Editing a minibinder against ribosomal protein bS20

The target was the bacterial small ribosomal subunit protein bS20: MANHKSALKRNRQSIVRRDRNRINRSKVKTVIKKIEAAMEVEDSVEKAQEALVAAIPVIERASVKGAFHKKTASRKVSRLTKKVNNFARSKESAA

The starting minibinder had this sequence: SEDEFLEHLKKNARPILEALKAGDYDKIYSILEEGIGMELTEEQKENLRKKFKAEGPKDEDKVEDVIEEFRNEVIEEAEEEAAASQ

Predicted starting complex, target first:
């Protein structure tokens, strides 16, 4: 009886963690899409930079909460920063 | 380990992108099974195909994003199965 209830509790906790991780990963997807839209649709360096600044703490917090590895968070931030910087430089050259 | 997987993925992102362009999913599955350290079920393979179709990755960065998400789901499924089997 006690082992049965303990097994049900562990299974429920596993489901809760999975759902929490999925929610936190979804938040990260949303902020990344905002950066991409600022570059691809709005074509605005200012909006892309603002979106990047807002996205970094979301990505880092998701990693702290265990939604993905810290190296994954560092990779995402580094690559997004590089994309935005390259975008900003391309707009300067196009003048 | 996840560090080893991320290193494996970085090394293989271009080969995966090229295999995707060629429609060579068997090569993609082989690369992923090596990196994850697990054989993929037919259902997991189907889910990967659906992800690539929905996301349409065009460069190595996008391929890495899709594959990392897929691996996280595979690992979460394995953890759920382990918890449920107790």
């Amino acid at each position: 009886m006690a082992n049965h209830k303990s097994a049900l509790k562990r299974n429920r906790q596993s489901i809760v963690r999975r759902d929490r991780n999925r929610i936190n990963r979804s938040k990260v997807k949303t902020v990344i899409k905002k950066i991409e839209a600022a570059m691809e649709v709005e074509d605005s360096v200012e909006k892309a930079q603002e979106a990047l600044v807002a996205a970094i703490p979301v990505i880092e917090r998701a990693s702290v909460k265990g939604a993905f590895h810290k190296k994954t968070a560092s990779r995402k931030v580094s690559r997004l920063t590089k994309k935005v910087n390259n975008f900003a430089r391309s707009k300067e050259s196009a003048a | 380990s996840e560090d080893e997987f991320l290193e494996h993925l970085k090394k293989n992102a271009r080969p995966i992108l090229e295999a995707l362009k060629a429609g060579d999913y068997d090569k993609i599955y082989s690369i992923l099974e090596e990196g994850i350290g697990m054989e993929l079920t037919e259902e997991q393979k189907e889910n990967l195909r659906k992800k690539f179709k929905a996301e349409g990755p065009k460069d190595e960065d996008k391929v890495e994003d899709v594959i990392e998400e897929f691996r996280n789901e595979v690992i979460e499924e394995a953890e759920e199965e382990a918890a449920a089997s107790q």

All structures and effects on binding described here were computed predictions, not laboratory measurements.

The first trial paired E76W with A84Y, and the predicted effect was weaker binding. In the binder's fourth helix, E76 had rested against the target's R18 and formed a salt bridge with its R25, while A84 only grazed the target's N11. With both aromatic rings present, the binder could not be placed with confidence. Losing a negative charge beside arginines was a plausible cause, but the edits were not tested separately. The starting design remained the incumbent, the best so far.

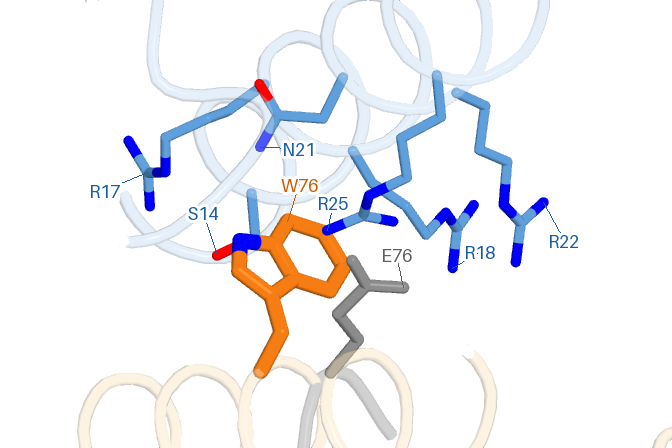
Binder edit E76W, with the old side chain in gray, the new one in orange, and target residues S14, R17, R18, N21, R22 and R25 in blue. In every panel, a dashed line is a polar contact in that particular model; a bond that most other predictions lack is treated as absent in the text.

D65E was checked in silico next, and it looked like a downgrade. D65, also in the fourth helix, had formed salt bridges with the target's R75 and K76, and the variant gave no reliable pose. Glutamate kept the charge and added a methylene group, which suggested that reach mattered here as well as charge.

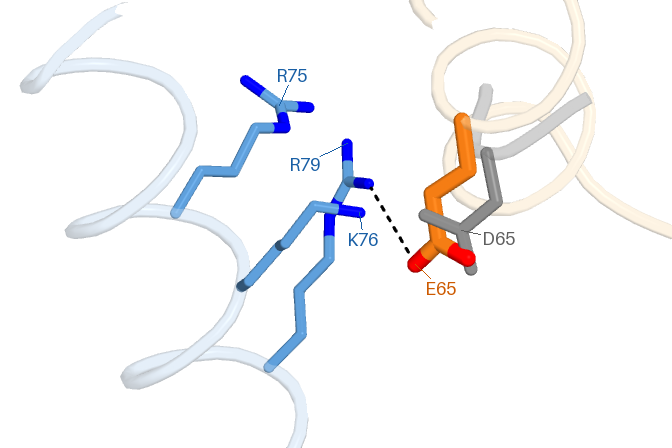
Binder edit D65E beside target residues R75, K76 and R79.

For E68H, the prediction was a probable impairment. One helical turn along, the binder's E68 had made a hydrogen bond to the target's T72 and a salt bridge to its R75. The histidine variant had no dependable placement. A mostly neutral ring was presumably a poor substitute for a carboxylate facing arginine.

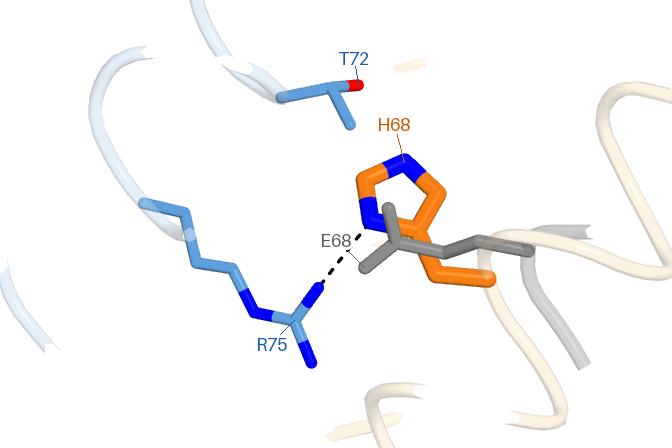
Binder edit E68H with target residues T72 and R75.

Under D61E and E76R together, modelled binding was worse. D61, early in the binder's fourth helix, had paired with the target's R79, and E76 with the target's R25. No trustworthy pose emerged to show what replaced those contacts. Reversing a charge among arginines seemed the harsher change, although this trial alone could not assign the blame.

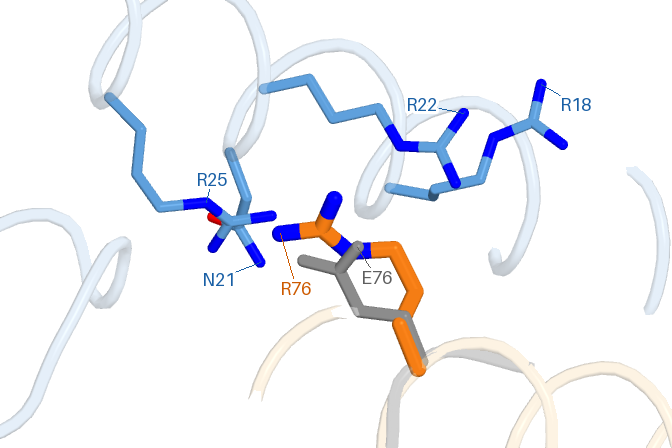
Binder edit E76R, laid onto the earlier design's pose, with target residues R18, N21, R22 and R25.

The expected effect of N72Y was stronger binding. In the middle of the fourth helix, the asparagine had only brushed the target's R25, A67 and F68. Tyrosine lay against the target's F68 and T72 and hydrogen bonded to both T72 and the backbone of H69, while the binder's E80 gained contact with the target's I15. The larger side chain apparently reached across to where a target loop met a helix, offering a ring for packing and a hydroxyl for polar partners. This design became the incumbent.

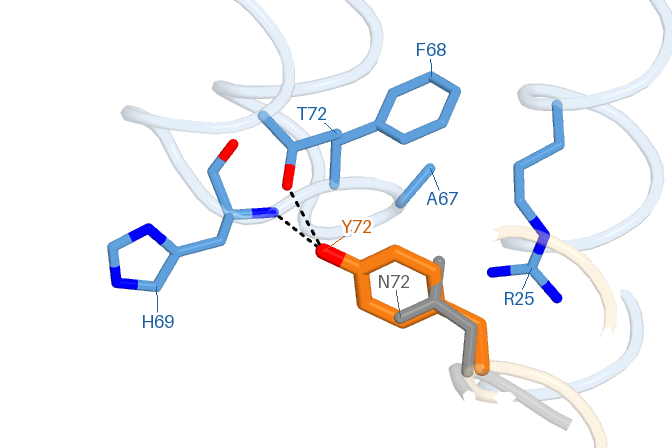
Binder edit N72Y among target residues R25, A67, F68, H69 and T72.

Tested in silico, A83Y looked like a wash. Near the end of the fourth helix, alanine had touched the target's R10, and tyrosine extended that contact to its N11 and S14. The binder's E79 also gained a salt bridge to the target's R17. The contacts did not explain the lack of benefit, and the edit was set aside.

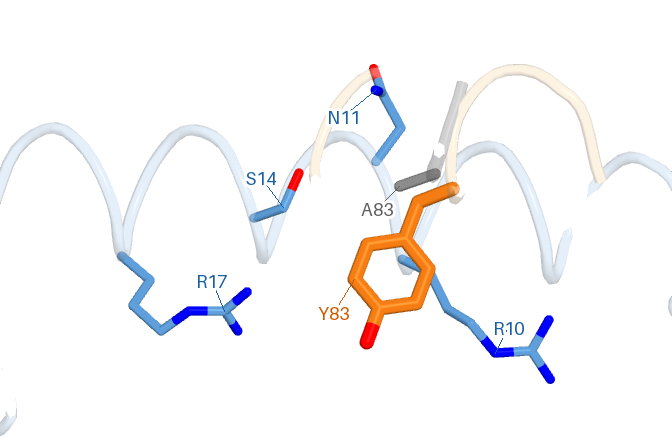
Binder edit A83Y with target residues R10, N11, S14 and R17.

D65I with Q86L came out of the calculation as a probable impairment. In the incumbent, D65 now only skimmed the target's K76 and R79, and Q86, at the binder's tip, scarcely met the target's N3, A7 and R10. The variant's position on the target was uncertain. Such faint contacts explained little, though hydrophobic side chains may have suited these polar, positive surroundings poorly.

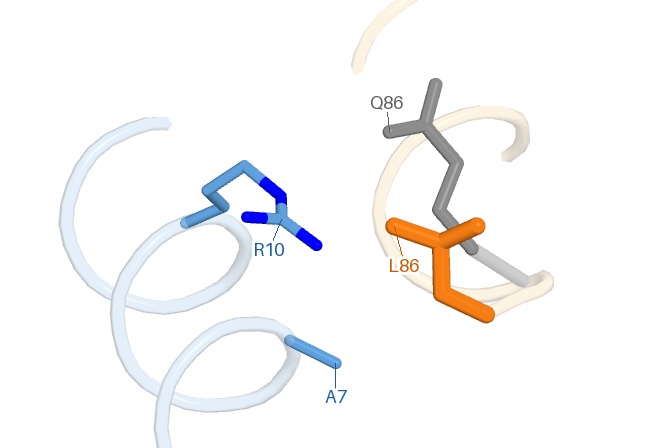
Binder edit Q86L near target residues A7 and R10.

With E69Q and Y72D, predicted binding was far worse. E69, in the fourth helix, had lain against the target's K29 in a salt bridge, and the binder's Y72 had engaged the target's F68, H69 and T72. No convincing pose remained. One edit removed a charge and the other removed the ring and its hydroxyl, so either or both could have done the damage.

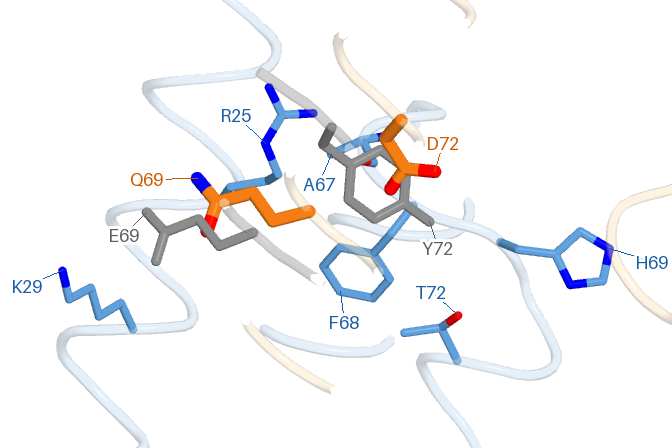
Binder edits Y72D and E69Q with target residues R25, K29, A67, F68, H69 and T72.

The computed effect of E80I was much stronger binding. Late in the fourth helix, glutamate had touched the target's I15 and formed a salt bridge with its R18. Isoleucine nestled against the target's S14, I15 and R18, with a backbone hydrogen bond to its N11. Meanwhile the binder's E77 took up a salt bridge with the target's R18, and E79 with the target's R17. A reasonable reading was that the branched hydrocarbon suited I15 and the aliphatic stem of R18, while neighbouring acids looked after the charges. E80I joined N72Y in the incumbent.

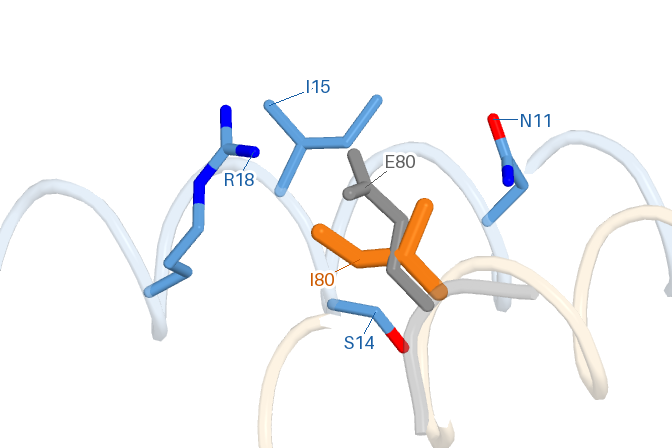
Binder edit E80I among target residues N11, S14, I15 and R18.

An in silico check of D3Q showed little difference. In the binder's first helix, aspartate had leaned on the target's K71 and formed a salt bridge with it. Glutamine made a hydrogen bond to the same lysine, so a neutral polar partner seemed sufficient there. The incumbent kept D3.

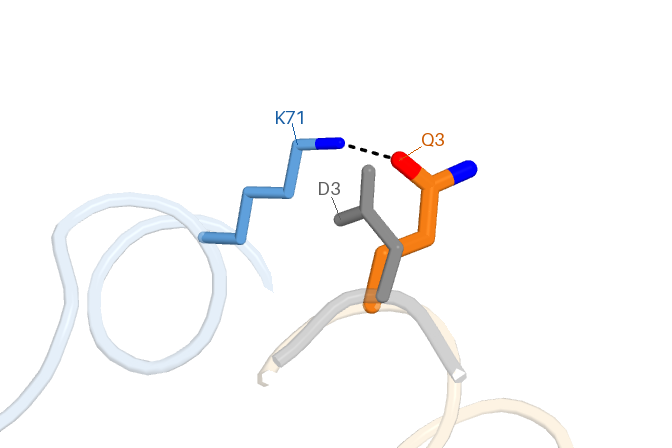
Binder edit D3Q beside target residue K71.

For E69Y, the forecast was a severe impairment. The edit removed the glutamate that had paired with the target's K29, and the resulting complex was too uncertain to read. Tyrosine could offer surface but no negative charge, and its bulk may also have been awkward. Together with the earlier trial containing E69Q, this pointed to a need for an acid here.

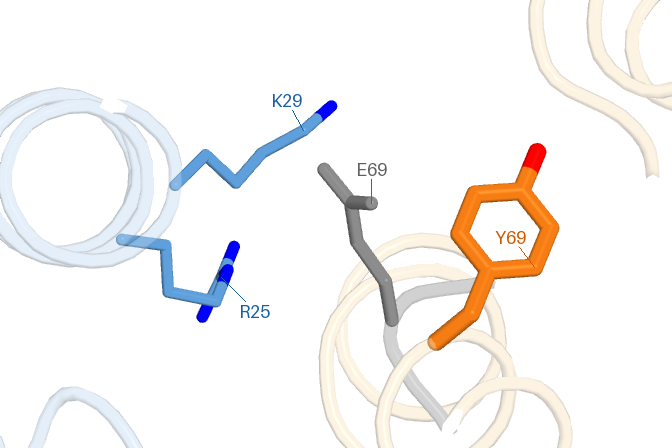
Binder edit E69Y, laid onto the earlier design's pose, with target residues R25 and K29.

Under D61S and E79R, binding was predicted to be much worse. Serine at binder position 61 still touched the target's R79 and hydrogen bonded to it, but the salt bridge was gone. At binder position 79, arginine gave up glutamate's salt bridge to the target's R17 and merely grazed its S14. Both edits made the binder less negative against a positive surface, a likely cause that could not be divided between them.

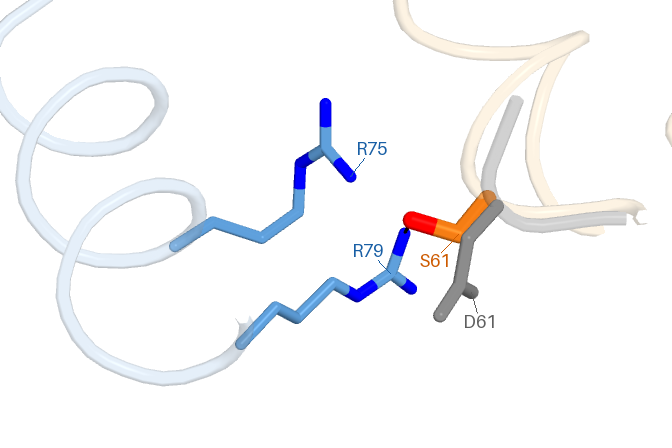
Binder edit D61S with target residues R75 and R79.

The modelled effect of D61K was far weaker binding. Aspartate had sat against the target's R79 in a salt bridge, whereas the lysine variant found no credible pose. This edit stood alone, so the loss belonged to position 61, and repulsion from the target's R79 and nearby basic residues was the natural inference.

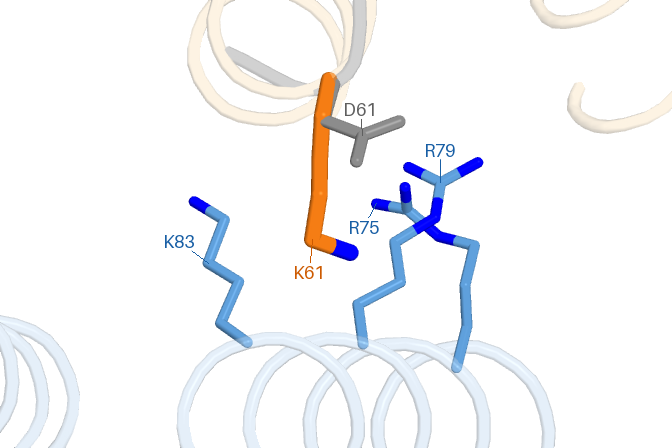
Binder edit D61K, laid onto the earlier design's pose, with target residues R75, R79 and K83.

D61E and A83Y were checked together in silico, and they looked like an upgrade. The binder's E61 kept aspartate's contacts with the target's R79 and added a salt bridge to its K83. The binder's Y83 lay against the target's R10 and N11, as alanine by then had, and the binder's E79 gained packing and a hydrogen bond with the target's S14. The longer acid's reach was an attractive explanation, since A83Y alone had been neutral, but that was before E80I, so neither edit could claim sole credit. The result also cast suspicion on E76R in the fourth trial. Both D61E and A83Y entered the incumbent.

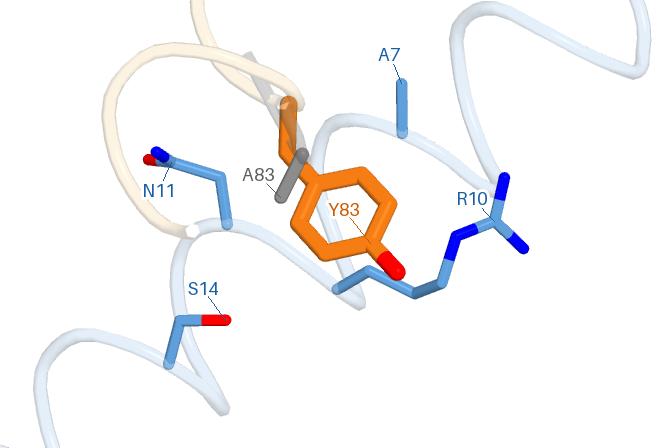
Binder edit A83Y with target residues A7, R10, N11 and S14.

E76D registered as a large predicted impairment. Like glutamate, aspartate touched the target's R18, hydrogen bonded to its N21 and formed a salt bridge with its R25. The binder's Y72 even gained contact with that arginine, and the binder's E73 gained salt bridges to the target's R22 and R25. These contacts did not account for the loss. Perhaps the shorter side chain held the same partners in poorer geometry.

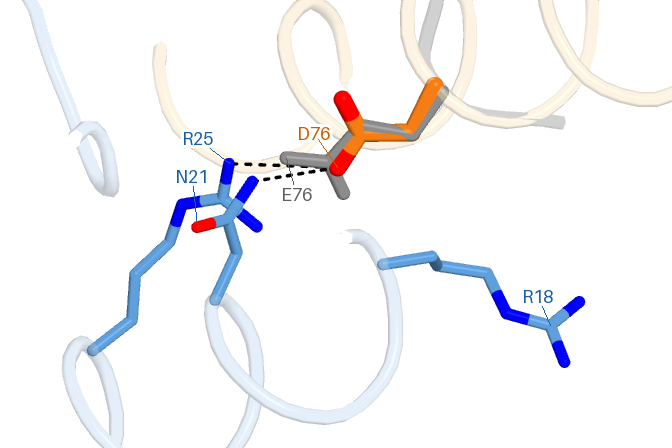
Binder edit E76D beside target residues R18, N21 and R25.

Under L6S and E7D, computed binding was essentially unaffected. Neither position, both in the binder's first helix, had held a lasting contact with the target. Afterwards serine just brushed the target's R75, and aspartate stayed uninvolved. The binder's E64 lost its salt bridge to the target's R75, and its E79 lost the hydrogen bond to the target's S14, at no evident cost. The incumbent stayed.

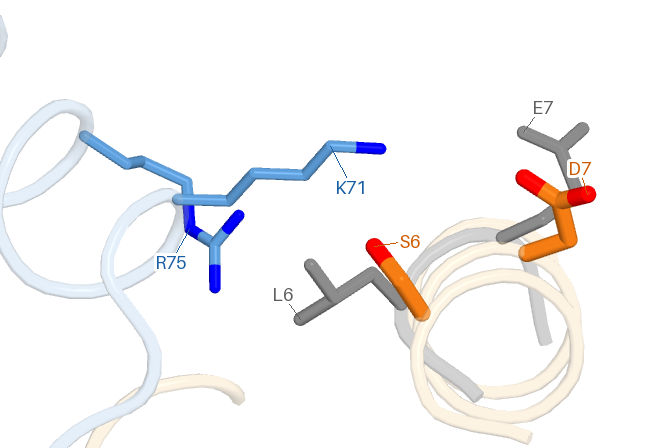
Binder edits L6S and E7D with target residues K71 and R75.

With L6S alone, binding was expected to be neither stronger nor weaker. Neither leucine nor serine touched the target consistently. The binder's E64 again lost its salt bridge to the target's R75, and its E68 lost packing and a hydrogen bond with the target's T72. Those particular contacts seemed dispensable in this setting, and the edit was not kept.

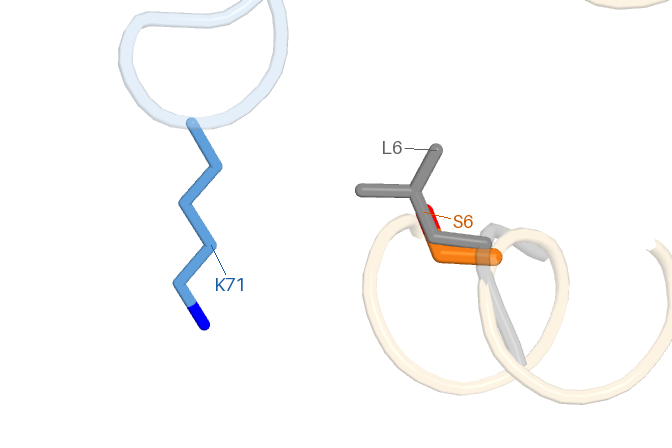
Binder edit L6S with target residue K71.

The best design overall carried D61E, N72Y, E80I and A83Y. It had a confidently modelled interface and was predicted to bind far better than the starting design. Its sequence was: SEDEFLEHLKKNARPILEALKAGDYDKIYSILEEGIGMELTEEQKENLRKKFKAEGPKDEEKVEDVIEEFRYEVIEEAEIEAYASQ

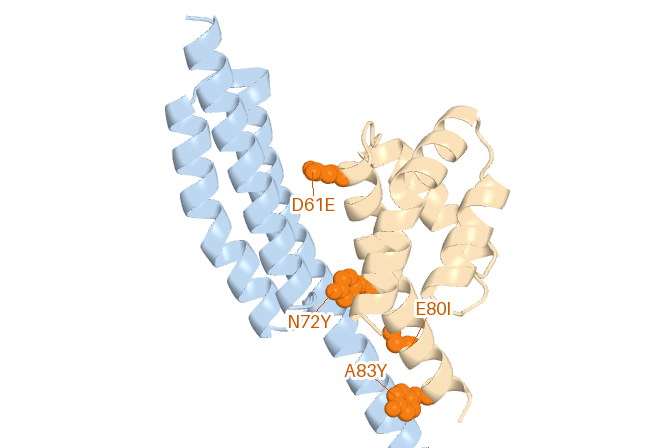
The whole final complex, with the target in pale blue, the binder in pale orange, and the side chains changed by D61E, N72Y, E80I and A83Y as orange spheres.

So what did this target want from a binder? The predictions favored a long acidic helix laid along its arginines and lysines. At one end, the binder's E61, E64, D65 and E68 met the target's cluster of R75, K76, R79 and K83. The binder's E69 paired with the target's K29, and farther along, the binder's E76, E77 and E79 met the target's R17, R18, R22 and R25. Length mattered as well as charge: aspartate was preferred at binder position 65 and glutamate at 76, while either acid served at 61, where glutamate reached an extra lysine.

Among those acids, the predictions favored well-placed uncharged side chains: a tyrosine at binder position 72 against the target's F68, H69 and T72, and an isoleucine at 80 against the target's S14, I15 and R18. Tyrosine at 83 was compatible but showed no benefit alone, and the edits tried in the first helix made little difference. What the predictions argued against was replacing the acids at 61, 68 or 69 with the positive or ring-bearing residues tried, lengthening D65, or shortening E76. Paired edits also cautioned, less directly, against giving up the charge at 65, 76 or 79, or the ring at 72.